Client: The target is a type II toxin-antitoxin system RelE/ParE family toxin from Endozoicomonas, possibly one domain of it: MIEWSSAALEQLEAHCEFIDNHVEGIASEDVVVEIVDTIASLERFPKMGRRIKNNIYKLTAVSSRYIIHYTIGNTVRIEGIYHYRQNRDRP

The starting nanobody, numbered sequentially along its chain, is: QVQLVESGGGLVQAGGSLRLSCAASGSISDRYILGWYRQAPGKQREVVATSFRSDLPLYADSVKGRFTISRDNDKNTVDLQMNNLKPEDTADYYCRAMDRGGDGPVKTYWGQGTQVTVSS

A model of the two together, with the target as the first chain:
């Protein structure tokens, strides 16, 4: 089961707003579908991302332009969605 | 320009149901990202459900399985069906529409809100 924090959902909405304002030729909904499809793989392969620390992992999506932060517990919980240019999670 | 008006809020006992409705003054379509937000006293406003298009709803984990967002493009409404309500769901609920029109900046519209109170 995949759960979304409301913070991650708000970040996804903000990414749609940015795409629709600044990126021509790309529909923000297609980006959402790719992110959601990438996240869906975590149900079968929760550890496919890179472990940051403890139960916290990251996974890239959409040609490595988005970074998905998630935690693994009884379920996979999506904690945040970041664009790579935000530099919030430097490796 | 789109105006949004919420309705359906009120007082309900825990375990009960309410249906919120958001009426838009103009045509809405899958061009719009539609969402419901809530703000409890003393807390930051948070998203509870977003319809990125009619077949792509996502829910915050706090409401998943209890709340359902739906849109009706013929009636220009987006609704939030709230089941198994808890006192923690007590908040002002706001409808949001984000117009993804191609020729200018994205335009975001908010409703005035409708209050939901869930008594224990």
């Amino acid at each position: 089961m995949i759960e979304w924090s409301s913070a991650a959902l708000e970040q996804l909405e903000a990414h749609c707003e940015f795409i629709d304002n600044h990126v021509e030729g790309i529909a923000s909904e297609d980006v959402v579908v790719e992110i959601v499809d990438t996240i869906a793989s975590l149900e079968r392969f929760p550890k496919m991302g890179r472990r940051i620390k403890n139960n916290i992992y990251k996974l890239t999506a959409v040609s490595s332009r988005y970074i998905i932060h998630y935690t693994i517990g009884n379920t996979v919980r999506i904690e945040g969605i970041y664009h790579y240019r935000q530099n919030r999670d430097r490796p | 320009q789109v105006q949004l008006v919420e309705s359906g809020g009120g007082l309900v006992q825990a375990g009960g149901s309410l249906r919120l409705s958001c009426a838009a003054s103009g045509s809405i379509s899958d061009r719009y990202i539609l969402g419901w937000y809530r703000q409890a006293p003393g807390k930051q406003r948070e998203v509870v459900a977003t319809s990125f298009r009619s077949d792509l709803p996502l829910y915050a984990d706090s409401v998943k399985g209890r709340f359902t967002i739906s849109r009706d493009n013929d009636k220009n409404t987006v609704d939030l069906q709230m089941n198994n309500l808890k006192p923690e769901d007590t908040a002002d609920y706001y409808c949001r529409a984000m117009d993804r029109g191609g020729d200018g900046p994205v335009k975001t519209y908010w409703g005035q809100g409708t209050q939901v109170t869930v008594s224990s």

Consultant: All the structures and binding effects here come from computation, not measurement.

Client: How does a design with L58I in CDR2 and M98Q in CDR3 rank against the start?

Consultant: Above it in predicted binding, so both mutations carry forward. Ile58 packs against the target's Trp4 and Leu9, as leucine did. Gln98 keeps methionine's contact with target Glu17, and a polar amide may suit that acidic neighbour better. The binder's Arg100 loses its salt bridge to target Glu29, so the contacts don't readily explain the gain.

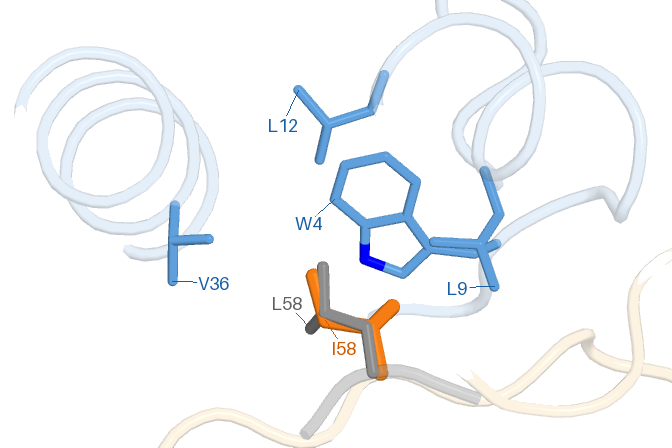
L58I beside target Trp4, Leu9, Leu12 and Val36, with the old side chain gray, the new one orange and target residues blue. In every panel, a dashed line is a polar contact in that particular model; the discussion ignores those that don't recur across predictions.

Client: What is your verdict on F52V with R53N, both in CDR2?

Consultant: Unfavourable: predicted binding falls sharply, and no reliable pose emerges. Phe52 lay against the target's Leu9, Leu12, Glu13, Cys16 and Val32, while Arg53 paired with its Glu29. Valine is probably too small to cover that patch, and asparagine has no charge to offer.

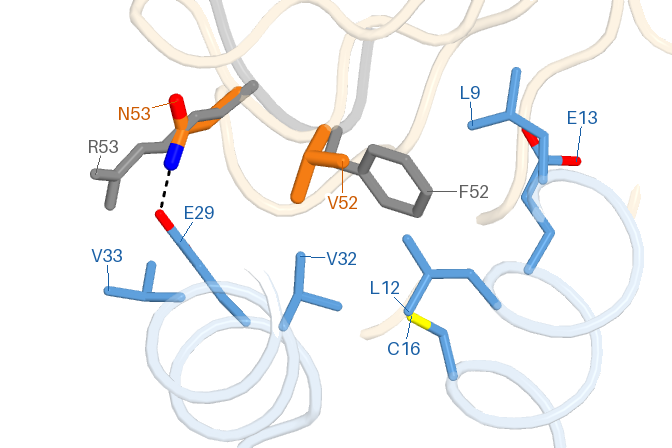
F52V and R53N with target Leu9, Leu12, Glu13, Cys16, Glu29, Val32 and Val33.

Client: Is R53I, together with P105T in CDR3, a favourable change?

Consultant: No, it is predicted to be far worse. Ile53 still rests on target Glu29 but cannot form arginine's salt bridge. Position 105 only grazes target Asn21 either way. The lost charge pair is the likelier cause, though replacing proline may also loosen the loop.

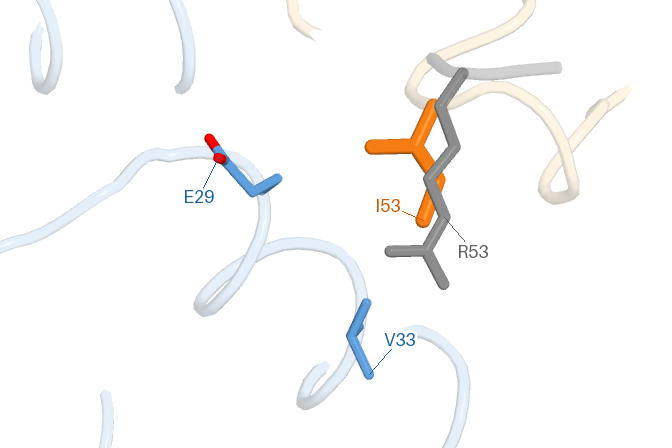
R53I near target Glu29 and Val33.

Client: Where does T50R in CDR2, with Q98R, rank against the best design so far?

Consultant: Far below it in the prediction, with a different pose. Thr50 packed on the target's Leu9 and Glu13 and hydrogen-bonded to the latter. Arg50 instead pairs with target Asp20 and Glu29, and Arg98 leaves Glu17 for Glu29 and Asp30. The new salt bridges apparently cannot make up for losing the original fit.

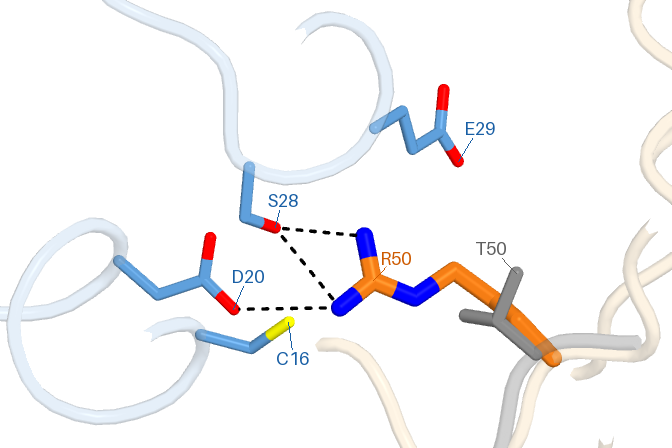
T50R with target Cys16, Asp20, Ser28 and Glu29, the old binder laid onto the new pose.

Client: How do you judge T108I in CDR3?

Consultant: Favourable: predicted binding goes up, and this becomes the best design so far. Both side chains only brush target Glu17. Meanwhile, the binder's Gln98 trades its packing on Glu17 for a hydrogen bond to the target's Glu13 backbone. The benefit may be indirect, through the way the loop sits.

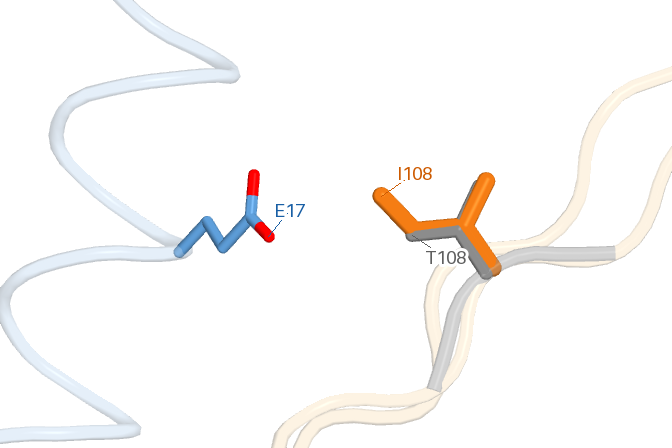
T108I beside target Glu17.

Client: Does reverting with I58L, plus D103N in CDR3, help?

Consultant: No, it is predicted to bind less well. Leu58 keeps the target's Trp4 and Leu9 and even reaches Val36, while position 103 has no lasting contact in either form. The contacts don't explain the decline. Both comparisons at 58 are consistent with a preference for isoleucine, but neither isolates it.

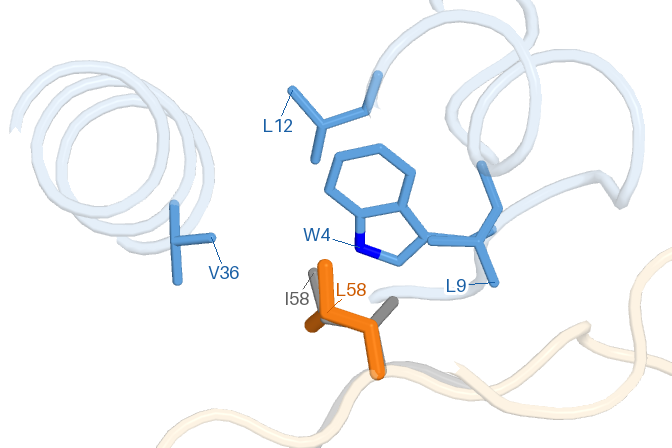
I58L among target Trp4, Leu9, Leu12 and Val36.

Client: How does L56V in CDR2, with I108V, compare?

Consultant: Far below the best design so far in predicted binding. Leu56 packed on target Val36, whereas the shorter valine only skims Val32, Val33 and Val36. Val108 loses the faint touch on target Glu17. The binder's Arg53 also cedes its Glu29 salt bridge to Arg100, and Gln98 swaps its backbone bond for Glu17 packing. Reach at 56 probably matters.

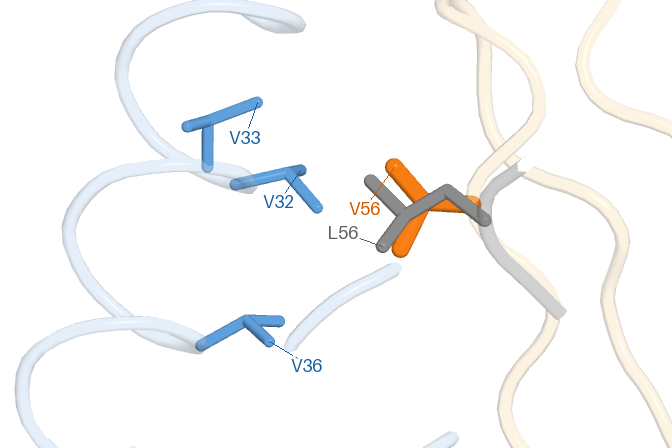
L56V facing target Val32, Val33 and Val36.

Client: What is the verdict on Q98E with R100S, both in CDR3?

Consultant: Strongly unfavourable for predicted binding, with no dependable pose. Gln98 hydrogen-bonded to the target's Glu13 backbone, and Arg100 lay against its Asp20. Glutamate cannot donate that bond, and adding a negative charge while removing a positive one probably suits this acidic helix poorly.

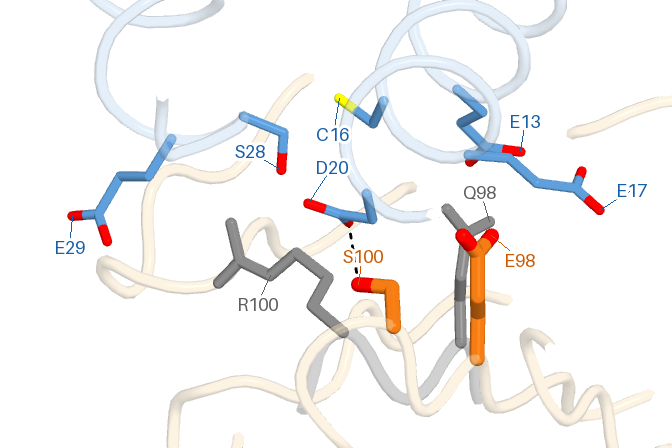
Q98E and R100S with target Glu13, Cys16, Glu17, Asp20, Ser28 and Glu29.

Client: Is L56I, with R96V in CDR3, an improvement?

Consultant: No, predicted binding is much weaker, and the binder finds no convincing placement. Valine cannot replace Arg96's salt bridge to target Glu13. Isoleucine stays hydrophobic but branches closer to the backbone, which might disturb the packing Leu56 had on target Val36.

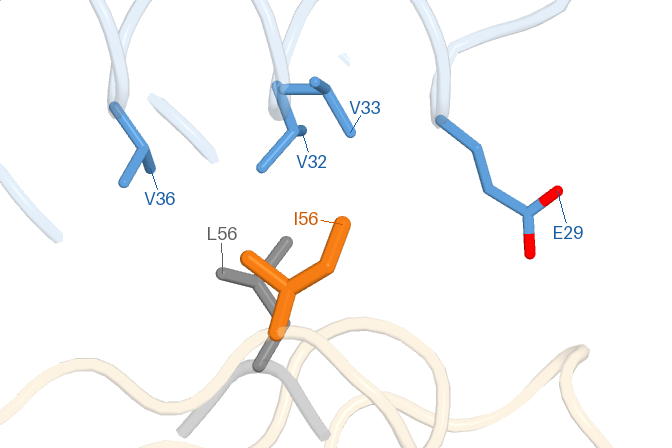
L56I near target Glu29, Val32, Val33 and Val36.

Client: Where do you place I58F with R100D?

Consultant: Far below the best design so far, with no trustworthy pose predicted. Phenylalanine may be too bulky where Ile58 met the target's Trp4 and Leu9. Aspartate would put a negative charge where Arg100 lay against target Asp20. Either could be responsible.

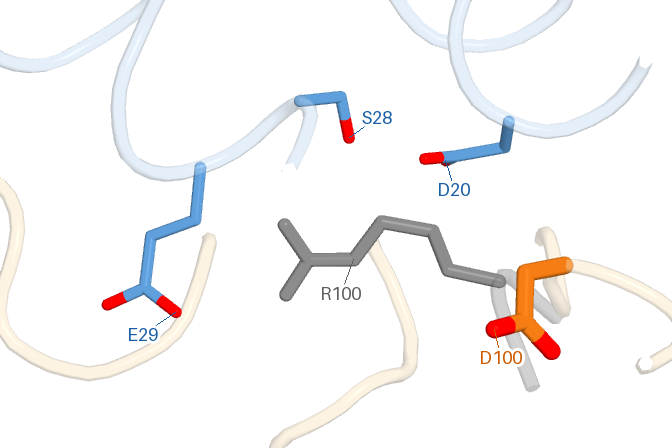
R100D with target Asp20, Ser28 and Glu29, the variant laid onto the earlier design's pose.

Client: What do you make of R100Y with V106Y, both in CDR3?

Consultant: Unfavourable: predicted binding drops steeply, leaving the pose unresolved. Val106 fitted against the target's Glu17, Asp20 and Asn21, with a backbone hydrogen bond to Asn21. A large ring could crowd that spot, while Tyr100 gives up the positive charge beside Asp20.

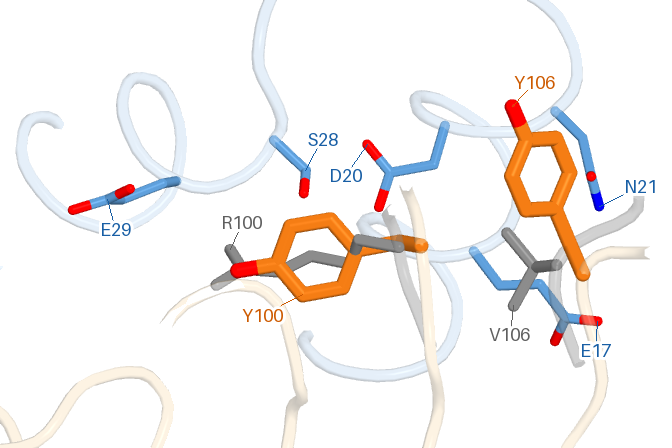
R100Y and V106Y with target Glu17, Asp20, Asn21, Ser28 and Glu29, the variant laid onto the earlier design's pose.

Client: Is T50G with Y59H, both in CDR2, beneficial?

Consultant: No, the prediction is far worse. Glycine loses threonine's hydrogen bond to target Glu13 and hardly meets Leu9 or Glu13. Position 59 stays at the fringe of the target's Trp4 and Leu9, and the binder's Gln98 exchanges its backbone bond for Glu17 packing. Removing Thr50's side chain looks the likelier cause.

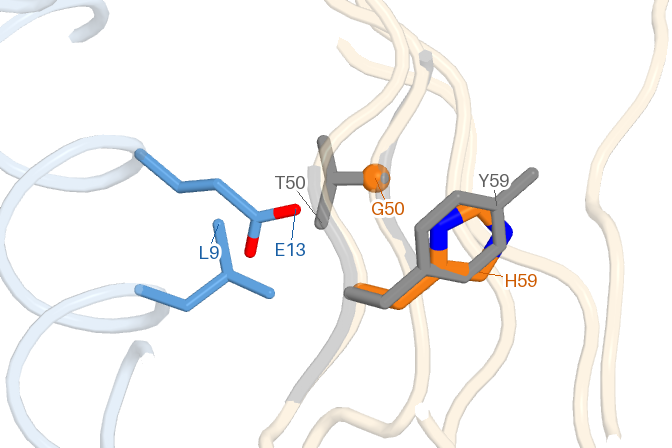
T50G and Y59H with target Leu9 and Glu13.

Client: How does I58E with V106L rank?

Consultant: Far below the best design so far in predicted binding, without a credible pose. Glutamate would bring a charge to the hydrophobic contact Ile58 made with the target's Trp4 and Leu9. Leucine, longer than Val106, may also fit poorly against target Glu17, Asp20 and Asn21.

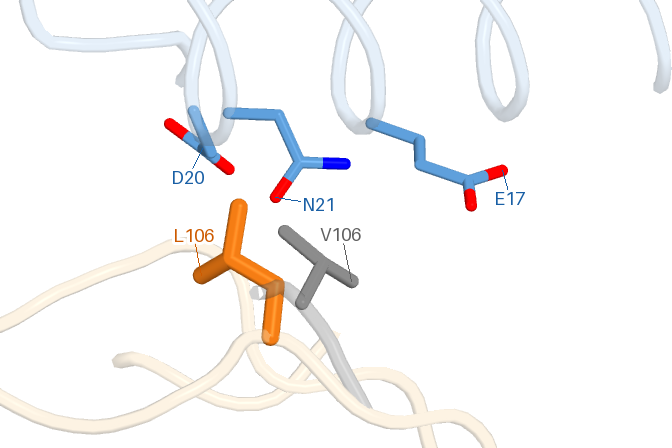
V106L with target Glu17, Asp20 and Asn21, the variant laid onto the earlier design's pose.

Client: What is your verdict on Y32P in CDR1 with R53K?

Consultant: Favourable: predicted binding rises, and both mutations join the best design so far. Arg53 paired with target Glu29. Lys53 still packs there, but forms its salt bridge with Asp20 and hydrogen-bonds to Ser28. The binder's Ser54 now hydrogen-bonds to Glu29 and Gln98 regains packing on Glu17, though Ala60, Arg100 and Val106 each lose some packing. Position 32 makes no sustained contact before or after, but proline could shape its loop, so lysine cannot take sole credit.

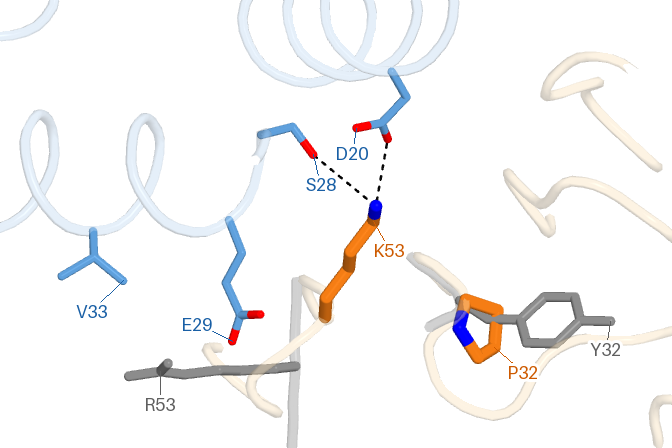
R53K and Y32P, shown with target Asp20, Ser28, Glu29 and Val33.

Client: Is R96Y with Q98D a favourable change?

Consultant: No, it is predicted to be much worse, with no settled pose. Tyrosine cannot make Arg96's salt bridge to target Glu13. Aspartate cannot donate Gln98's hydrogen bond to the Glu13 backbone, and would probably be repelled by target Glu17.

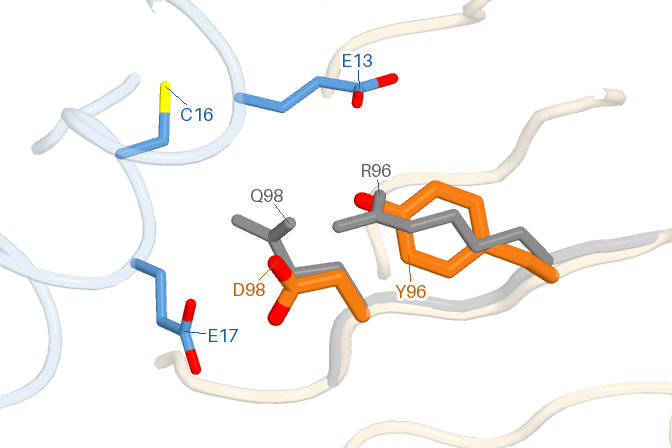
Q98D and R96Y with target Glu13, Cys16 and Glu17, the variant laid onto the earlier design's pose.

Client: Where does F52Y alone stand?

Consultant: Far below the best design so far in predicted binding. Tyr52 keeps the target's Leu12, Cys16 and Val32 and hydrogen-bonds to Glu13, but loses Leu9. The binder's framework Tyr37 loses its own bond to Glu13 and its packing on Glu10 and Glu13. The added hydroxyl seems to disrupt an existing arrangement, a cost that small gains at binder Leu56 and Gln98 do not offset.

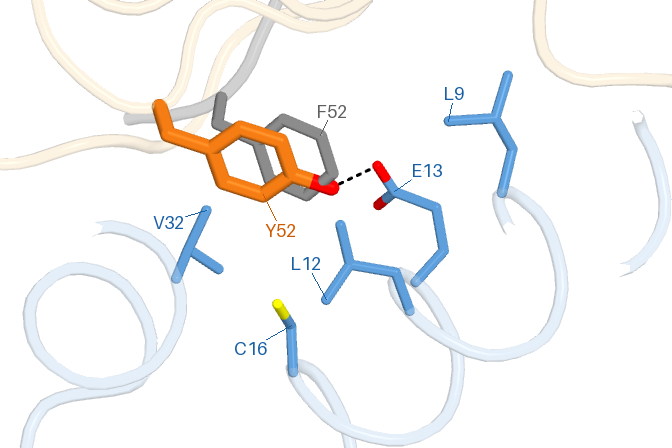
F52Y among target Leu9, Leu12, Glu13, Cys16 and Val32.

Client: How do you judge R96E alone?

Consultant: Unfavourable: predicted binding goes down a long way. The salt bridge to target Glu13 gives way to two negative charges close together. The binder's Tyr37 and Val47 also lose contacts with target Glu10, although Ala60 regains Ser6. Charge reversal is the natural explanation, and it fits the poor designs with valine or tyrosine at 96.

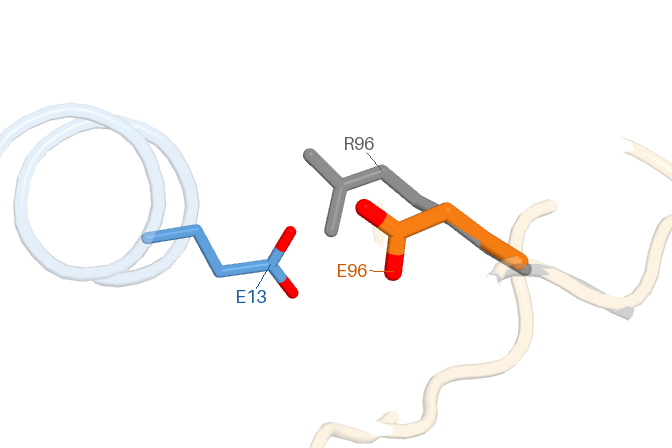
R96E beside target Glu13.

Client: Which design is best overall?

Consultant: The one carrying Y32P, R53K, L58I, M98Q and T108I, which has a confidently modelled interface and is predicted to bind far better than the start: QVQLVESGGGLVQAGGSLRLSCAASGSISDRPILGWYRQAPGKQREVVATSFKSDLPIYADSVKGRFTISRDNDKNTVDLQMNNLKPEDTADYYCRAQDRGGDGPVKIYWGQGTQVTVSS

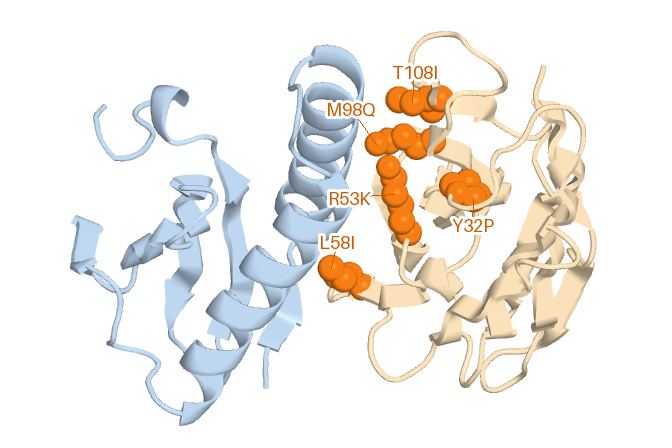
The whole final complex, with the target pale blue, the binder pale orange and side chains that differ from the start as orange spheres.

Client: What does this target want from a binder?

Consultant: The predictions favour hydrophobic side chains of the right size against its helices and neighbouring strand. Binder Phe52 covers target Leu9, Leu12, Cys16 and Val32, Leu56 reaches Val36, and Ile58 meets Trp4 and Leu9.

The acidic residues call for well-placed positive charges and hydrogen-bond donors. Target Glu13 is central, engaging binder Arg96, Thr50 and Tyr37, with Gln98 on its backbone. Lys53, Ser54 and Arg100 serve the target's Asp20, Ser28 and Glu29 region, and compact Val106 sits against Asp20 and Asn21. The framework's Val47, Asp61 and Lys64 also engage the target's N-terminal stretch, though they are never varied here.

The predictions most directly disfavour a hydroxyl on the ring at binder position 52 and a negative charge at 96. Evidence from paired mutations also argues against acids at 58, 98 or 100, an uncharged 53, smaller residues at 50, 52 or 56, and more bulk at 58 or 106. Even positive charge needs the right place, since arginines at 50 and 98 together change the pose and weaken predicted binding.